# Antibody mutations against a Halolamina pyrophosphohydrolase

The target is pyrimidine (deoxy)nucleoside triphosphate pyrophosphohydrolase from Halolamina.

Target sequence: MSRQFAVTQKAVLFGPERRLLLLENEAGVWELPGGQLHTGEQPVPGLQRAIRETTGLDASVDGPILNSAWEIDEGGAFAAVYRARSPTEQATLAGDHVRAVWLAPDEALERDLNSTQKRAIELAGDS

Starting antibody Fv, with heavy and light chains each numbered sequentially: VH: EVQLVQSGAEVKKPGASVKVSCKASGYGFDLRPIHWVRQAPGQGLEWIGGISPLEGRIKYRRKFQGRVTMTADTSTSTVYMELSSLRSEDTAVYYCTRPFTSTDFDDNDYWGQGTLVTVSS VL: DVQVTQSPSSLSASVGDRVTITCRSSQSLGSSSSSGLFSWYLHKPGKAPQLLIYGASNRASGVPDRFSGSGSGTDFTLTISSLQPEDFATYYCLQLRRRTLTFGQGTKVEIK

Backbone model:
Amino acid sequence: MSRQFAVTQKAVLFGPERRLLLLENEAGVWELPGGQLHTGEQPVPGLQRAIRETTGLDASVDGPILNSAWEIDEGGAFAAVYRARSPTEQATLAGDHVRAVWLAPDEALERDLNSTQKRAIELAGDS
Amino acid sequence: EVQLVQSGAEVKKPGASVKVSCKASGYGFDLRPIHWVRQAPGQGLEWIGGISPLEGRIKYRRKFQGRVTMTADTSTSTVYMELSSLRSEDTAVYYCTRPFTSTDFDDNDYWGQGTLVTVSS
Amino acid sequence: DVQVTQSPSSLSASVGDRVTITCRSSQSLGSSSSSGLFSWYLHKPGKAPQLLIYGASNRASGVPDRFSGSGSGTDFTLTISSLQPEDFATYYCLQLRRRTLTFGQGTKVEIK
């Protein structure tokens, strides 16, 4: 039985004021912008598409920061997190996100994020 | 492996209070919102409320407002639900849960084993 | 106030039958992608609820492929394509919106 991972991509997305974007969903959970990579997409174009679809922002992707995988039984998810830049903080939310906030990295680390996303924020802030 | 482990069964008289604990254990756990759900005999699942331990945000179902208090101790990875002014209809199994909350990122659904609270004269 | 109406409240079925359960929410989650906060659970006496479907249509780990979910917006469906002996249980839908969990009333699936 072959094991497969869904691929999701996220961005530590900085605006022009050295703040990064966090999104809150209907569950009250905070997360980095991004989404699933589609079959036939290259990573950077796929991440840019996902950010545009969820926030309306056009991101410049600088490069990967970290990746991680979770195994749940016979399957799981693979996540790749990138540092990225937006020329503006004017986001237009779509999907099940209810709020967008731009925060300094240390403020963002105080939100309810999973450990992988917190680590990505820490790494992106160090550079 | 992450587990939610609840305190043991309780028998209470009407008018008393009960405090149920829910401890997250296991390597690699994180503290997302924890919710409390109950099931009385012959009834469906009923949400009581939820707490976001790191942010301290709390939301109760209106039916329980004024009788329920939820708290968290992040140093022990434990959340608590206290229900006061108990009535016979509060007899139920009480569950804590960290529900699945995102489709874009690997996440898991966790439930405690349940705590039977019996309210009888 | 969100209400989730689940139907039927009970049904009798035989092993091998196709079973369909529906939930209607009084408030939409929006597009199909926002349905990610809609789930289906199986519950048996003495056990914690078990996640079957998340995101309206995705099977949870270890859930057999006879279980499928569909729907978006306000209308959601759970289908069991060929009922098995271990599937006799009570099923609940769950909507998570504005940090609030709203369960359907439940559907008890009983052996005929």
């Amino acid at each position: 039985m072959s094991r497969q991972f869904a691929v999701t991509q996220k961005a530590v997305l900085f605006g022009p004021e050295r703040r990064l974007l966090l999104l809150e969903n209907e569950a009250g959970v905070w997360e980095l912008p991004g989404g699933q990579l589609h079959t036939g997409e290259q990573p950077v174009p796929g991440l840019q598409r996902a950010i545009r679809e969820t926030t309306g922002l056009d991101a410049s992707v600088d490069g990967p920061i970290l990746n991680s995988a979770w195994e749940i039984d016979e399957g799981g998810a693979f996540a790749a997190v990138y540092r990225a830049r937006s020329p503006t903080e004017q986001a237009t939310l779509a999907g099940d996100h209810v709020r967008a906030v731009w925060l300094a990295p240390d403020e963002a680390l105080e939100r309810d994020l999973n450990s992988t996303q917190k680590r990505a924020i820490e790494l992106a802030g160090d550079s | 492996e992450v587990q939610l482990v609840q305190s043991g069964a309780e028998v209470k008289k009407p008018g008393a209070s009960v405090k149920v604990s829910c401890k997250a254990s296991g390597y690699g756990f994180d503290l997302r919102p924890i919710h409390w759900v109950r099931q009385a005999p012959g009834q469906g699942l009923e949400w009581i409320g939820g707490i976001s331990p790191l942010e301290g945000r709390i939301k109760y179902r209106r039916k329980f407002q004024g009788r329920v208090t939820m708290t968290a101790d992040t140093s022990t990875s434990t959340v608590y639900m206290e229900l006061s002014s108990l009535r016979s209809e509060d007899t139920a199994v009480y569950y804590c849960t960290r529900p699945f909350t995102s489709t874009d990122f690997d996440d898991n659904d966790y439930w405690g084993q349940g705590t039977l609270v019996t309210v009888s004269s | 106030d969100v209400q989730v109406t689940q139907s039927p409240s009970s049904l009798s079925a035989s092993v091998g039958d196709r079973v369909t359960i529906t939930c209607r929410s009084s408030q939409s989650l929006g597009s199909s992608s926002s349905s990610g906060l809609f789930s289906w659970y199986l519950h048996k006496p003495g056990k914690a609820p078990q996640l079957l479907i998340y995101g309206a249509s995705n099977r949870a780990s270890g859930v057999p492929d006879r279980f499928s979910g569909s729907g978006s917006g306000t209308d959601f469906t759970l289908t069991i394509s060929s009922l098995q002996p271990e599937d006799f249980a009570t099923y609940y839908c769950l909507q998570l919106r504005r940090r609030t969990l709203t369960f359907g009333q439940g559907t008890k699936v009983e052996i005929k």

All structures and binding outcomes here are computational predictions, and none comes from an assay.

## The CDR2 loops and their neighbours

Q: In trial 1, what do heavy Glu55Asn and light Ser61Ile do?

A: The variant scores far below the parent sequence, the best design so far. Heavy Glu55 hydrogen-bonds to target Trp30, while light Ser61 grazes target Ile72 and Asp73. The shorter asparagine may not reach Trp30, but the variant has no reliable modelled pose, and either mutation could be responsible.

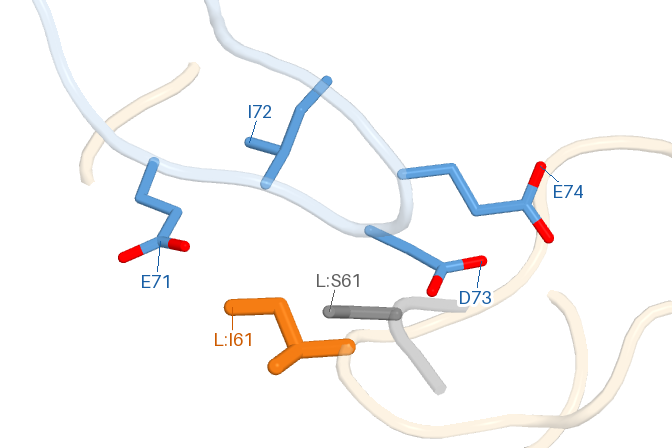
Light Ser61Ile with target Glu71, Ile72, Asp73 and Glu74, showing the old side chain in gray, the new in orange and the target in blue. Throughout, dashed lines are the polar contacts of just the one model drawn; the description keeps to bonds found in a majority of the models.

Q: How does trial 2, heavy Ser52Phe with light Arg98His, fare?

A: It is far inferior by the score. In the parent sequence, heavy Ser52 sits just against target Asp112, and light Arg98 hydrogen-bonds through its backbone to target Glu26. The variant cannot be placed confidently; rings at these positions might crowd the interface or disturb that backbone pairing.

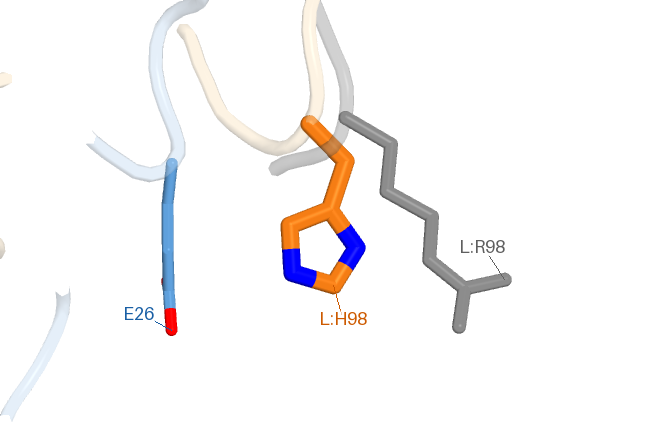
Light Arg98His beside target Glu26.

## The CDR3 loops and nearby CDR-H2

Q: What follows from heavy Thr101Ile and light Leu96Asn in trial 3?

A: The pair scores below the parent sequence. Both original residues rest against target Ala27, and heavy Thr101 also meets target Val29 and makes a backbone hydrogen bond with Asn25. No dependable pose emerges. Polar asparagine may suit this small nonpolar patch poorly, or isoleucine may be too bulky.

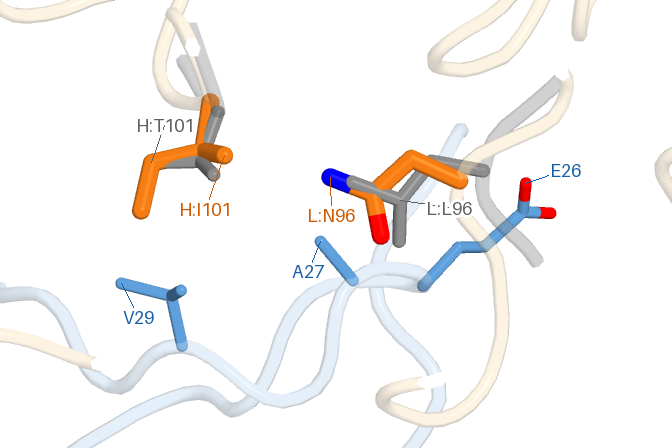
Heavy Thr101Ile and light Leu96Asn with target Glu26, Ala27 and Val29.

Q: Trial 4 pairs heavy Asp107Gly with light Arg98Lys. What happens?

A: By the score, the result is inferior. Light Lys98 keeps the backbone bonds to target Glu26, and heavy Gly107 brushes target Ile72, where aspartate had no steady contact. Heavy Phe105 trades target Ala79 for Ala6 and Gln36. These contacts do not clearly explain the decline.

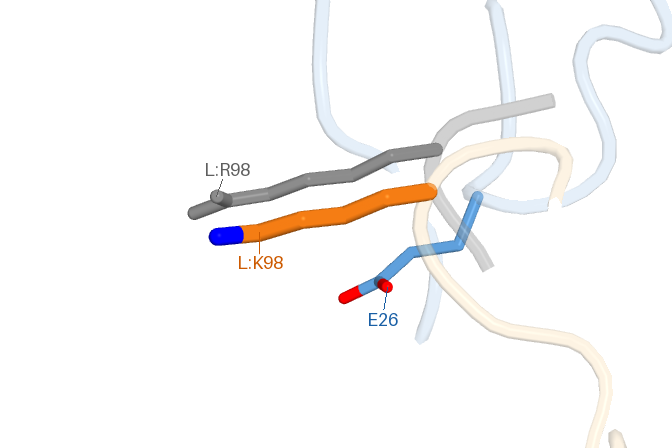
Light Arg98Lys beside target Glu26.

Q: Where do heavy Ser102Asp and light Arg99Gln place trial 5?

A: It scores far below the parent sequence. Heavy Ser102 hydrogen-bonds to target Glu31, while light Arg99 pairs backbones with target Glu26 and lies against Gly28. Aspartate would plausibly repel Glu31, and losing arginine removes positive charge near an acidic loop. Without a trustworthy new pose, both remain inferences.

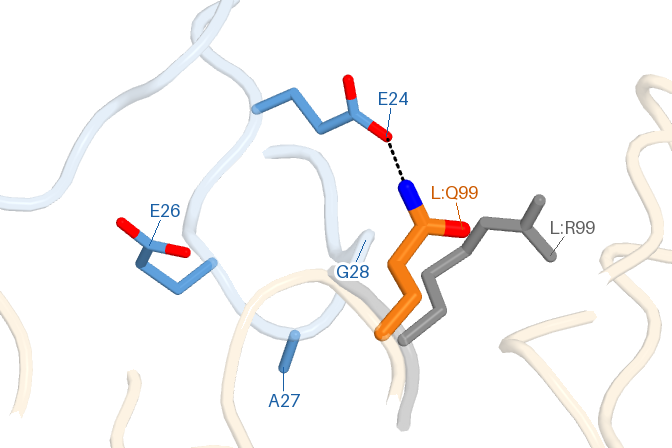
Light Arg99Gln with target Glu24, Glu26, Ala27 and Gly28.

Q: What about heavy Ser52Asn and heavy Asn108Glu in trial 6?

A: This variant is far inferior by the score, and its placement is uncertain. Heavy Ser52 only skims target Asp112, and heavy Asn108 has no steady partner. Both larger residues tried at heavy 52 accompany large drops, suggesting limited room, although neither is tested alone.

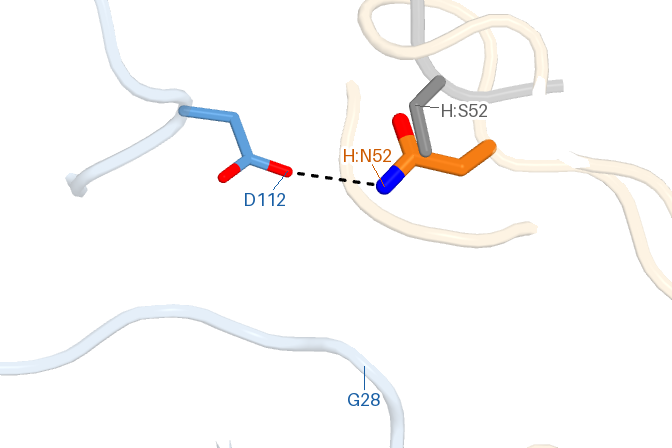
Heavy Ser52Asn with target Gly28 and Asp112.

Q: How do heavy Asp106Leu and light Arg99Leu perform in trial 7?

A: Together they score below the parent sequence. Heavy Asp106 lies against target Trp70, and light Arg99 engages target Glu26 and Gly28. Leucine might seem a natural neighbour for tryptophan, but no reliable pose results. The original charged side chains may help position their loops.

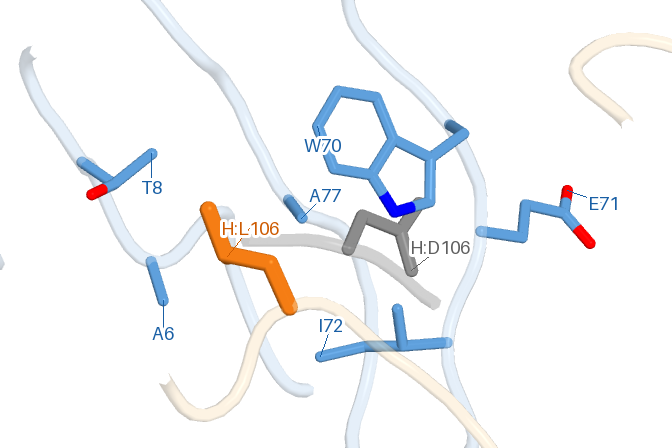
Heavy Asp106Leu with target Trp70 and nearby Ala6, Thr8 and Ile72.

Q: Trial 8 brings heavy Leu54Ile and heavy Ser102Gly. How does it compare?

A: It scores above the parent sequence, and both mutations carry forward. Heavy 54 goes from packing against target Asp112 to grazing it and Glu110. Heavy 102 gives up its hydrogen bond to target Glu31 and brushes Asn25. Elsewhere, heavy Asp104 gains packing against target Thr8, and light Ser61 against target Asp73. Glycine may let CDR-H3 settle without the repulsion expected of aspartate, but its contribution is not isolated.

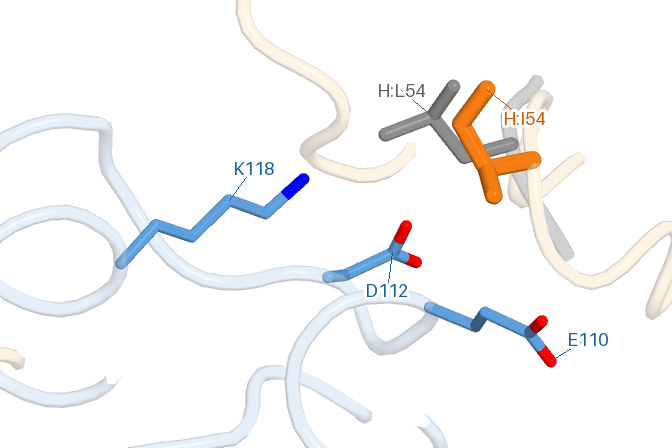
Heavy Leu54Ile with target Glu110, Asp112 and Lys118.

## The patch around target Asp112 and the rim

Q: What is the effect of heavy Pro33Met and light Ser33His in trial 9?

A: The variant is inferior by the score. Heavy 33 exchanges packing against target Val29 for a backbone hydrogen bond with Asp112, and light 33 loses its faint contact with target Gly95 and Asp96. Heavy Arg57 also loses its bond to the backbone of target Gly28. The new bond apparently does not repay these losses.

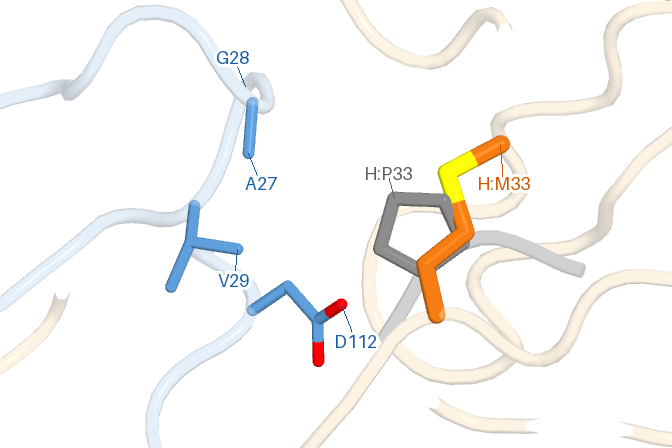
Heavy Pro33Met with target Ala27, Gly28, Val29 and Asp112.

Q: What comes of heavy Asp107Asn and light Arg59Ile in trial 10?

A: The design is superior by the score and becomes the parent sequence. Neither new residue touches the target steadily, and light Arg59's marginal contact with target Asp73 disappears. Heavy Phe105 shifts its packing from target Lys10, Ala79 and Asn114 to Ala6, Val7 and Thr8. The benefit may be indirect, since contacts at the mutated sites do not explain it.

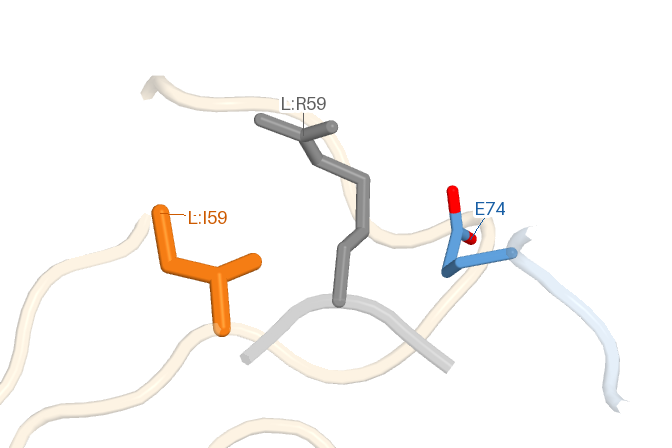
Light Arg59Ile with target Glu74.

Q: Trial 11 introduces heavy Glu55Tyr and heavy Asn108Tyr. Where does it land?

A: It scores far below the parent sequence. Heavy Glu55 here hydrogen-bonds to target Trp30 and the Asp112 backbone and rests against Arg111, while heavy Asn108 grazes target Asp73. The variant yields no dependable pose. Together with trial 1, this suggests that glutamate's reach and hydrogen bonding matter, though both trials include a second mutation.

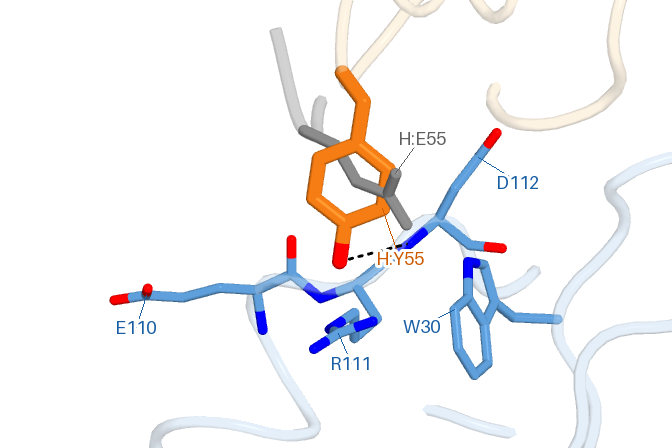
Heavy Glu55Tyr with target Trp30, Glu110, Arg111 and Asp112.

Q: How does trial 12, heavy Pro33Asp with light Ser31Lys, turn out?

A: The pair scores below the parent sequence. Proline's contact with target Val29 gives way to a negative charge near target Asp112, while light 31 still only brushes target Gly95. The pose shifts: heavy Ser52 gains a hydrogen bond to Asp112, but heavy Arg57 loses its salt bridge to target Glu24 and its bond to Gly28. Both replacements of heavy Pro33 thus suggest that its compact nonpolar ring helps seat the antibody.

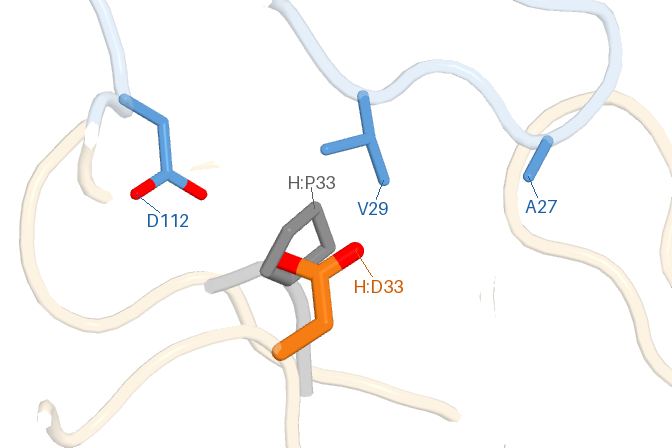
Heavy Pro33Asp with target Ala27, Val29 and Asp112.

## The CDR1 loops and the tip of CDR-H3

Q: What do heavy Asp30Asn and light Leu37Tyr do in trial 13?

A: They score far above the parent sequence, and both are kept. Heavy 30 has no steady contact before or after. Light Leu37 lies against target Glu26 and Ala27, whereas tyrosine hydrogen-bonds to Asn25 and packs against Asn25, Glu26 and Asp96. Heavy Arg32 gains a bond to the target Asp112 backbone. Heavy Asp104 leaves target Thr8 to bond with Trp70 and Asn114, and heavy Thr101 loses target Ala27. Tyrosine's ring and hydroxyl plausibly suit this polar surface, though removing the charge at heavy 30 may also contribute.

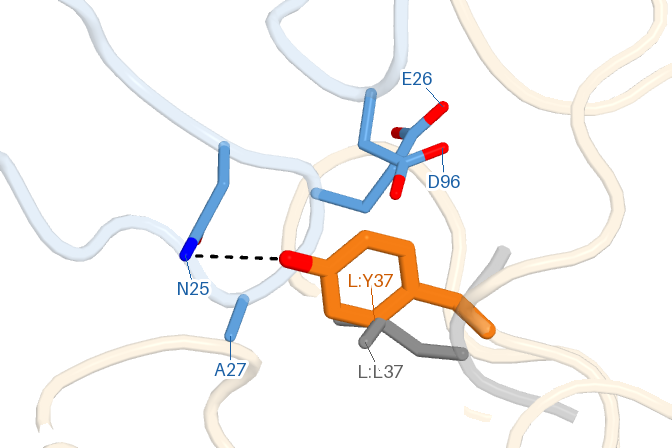
Light Leu37Tyr with target Asn25, Glu26, Ala27 and Asp96.

Q: In trial 14, how do heavy Asp104Tyr and light Ser32Leu fare?

A: By the score, they are far inferior. Heavy 104 swaps its hydrogen bonds with target Trp70 and Asn114 for packing against Thr8, Lys10, Trp70 and Ala79. Light 32 loses its slight contact with target Gly95. The pose shifts, and although heavy Glu55 gains a salt bridge to target Arg111, both it and heavy Arg32 lose their bonds to the Asp112 backbone. Accommodating the ring may pull the antibody away from its polar anchors.

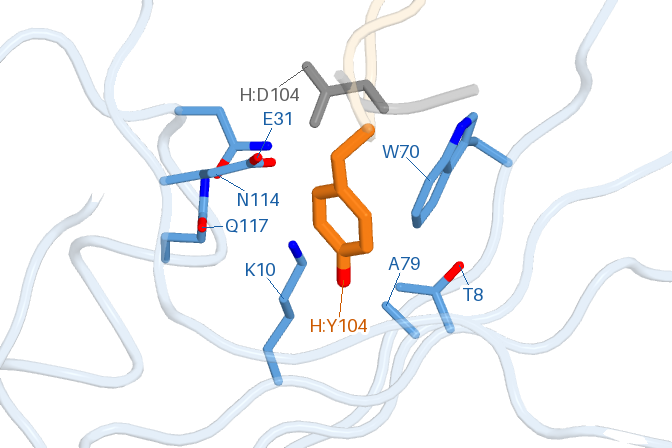
Heavy Asp104Tyr with target residues including Thr8, Lys10, Trp70, Ala79 and Asn114.

## The whole interface

The best design comes from trial 13 and scores far above the start, with a confidently predicted interface. It carries heavy Asp30Asn, Leu54Ile, Ser102Gly and Asp107Asn, plus light Leu37Tyr and Arg59Ile.

Final sequence: VH: EVQLVQSGAEVKKPGASVKVSCKASGYGFNLRPIHWVRQAPGQGLEWIGGISPIEGRIKYRRKFQGRVTMTADTSTSTVYMELSSLRSEDTAVYYCTRPFTGTDFDNNDYWGQGTLVTVSS VL: DVQVTQSPSSLSASVGDRVTITCRSSQSLGSSSSSGYFSWYLHKPGKAPQLLIYGASNIASGVPDRFSGSGSGTDFTLTISSLQPEDFATYYCLQLRRRTLTFGQGTKVEIK

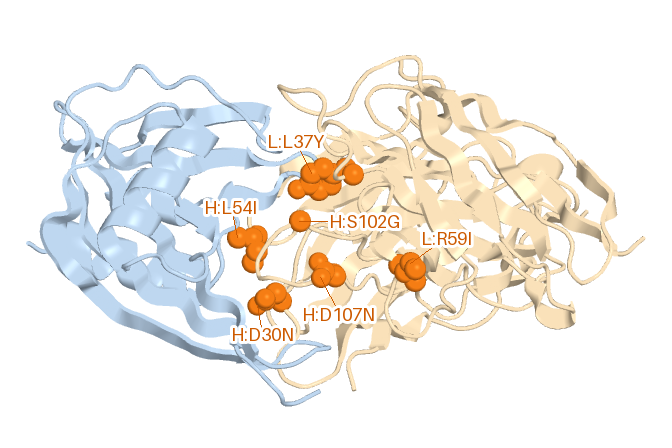
The final complex, with the target in pale blue, the antibody in pale orange and side chains that differ from the start as orange spheres.

The predictions favor a binder that surrounds target residues Glu24 to Trp30. Light Arg98 and Arg99 pair backbones with Glu26, light Tyr37 offers Asn25 a ring and a hydroxyl, and nonpolar light Leu96 and heavy Pro33 cover Ala27 and Val29. Long charged side chains also fit: heavy Arg57 and Arg32 form salt bridges with target Glu24 and Asp112 respectively, while heavy Glu55 links Trp30 to the Asp112 backbone.

In the heavy CDR3 loop, they favor flexible Gly102, hydrogen-bonding Asp104 and aromatic Phe105, which rests against target Ala6, Thr8, Gln36, Ile72 and Ala77.

They disfavor added bulk at heavy 52 or 104, acids at heavy 33 or 102, and replacing heavy Pro33, heavy Glu55, light Arg98 or light Arg99. Because the mutations come in pairs, each single-position preference remains an inference.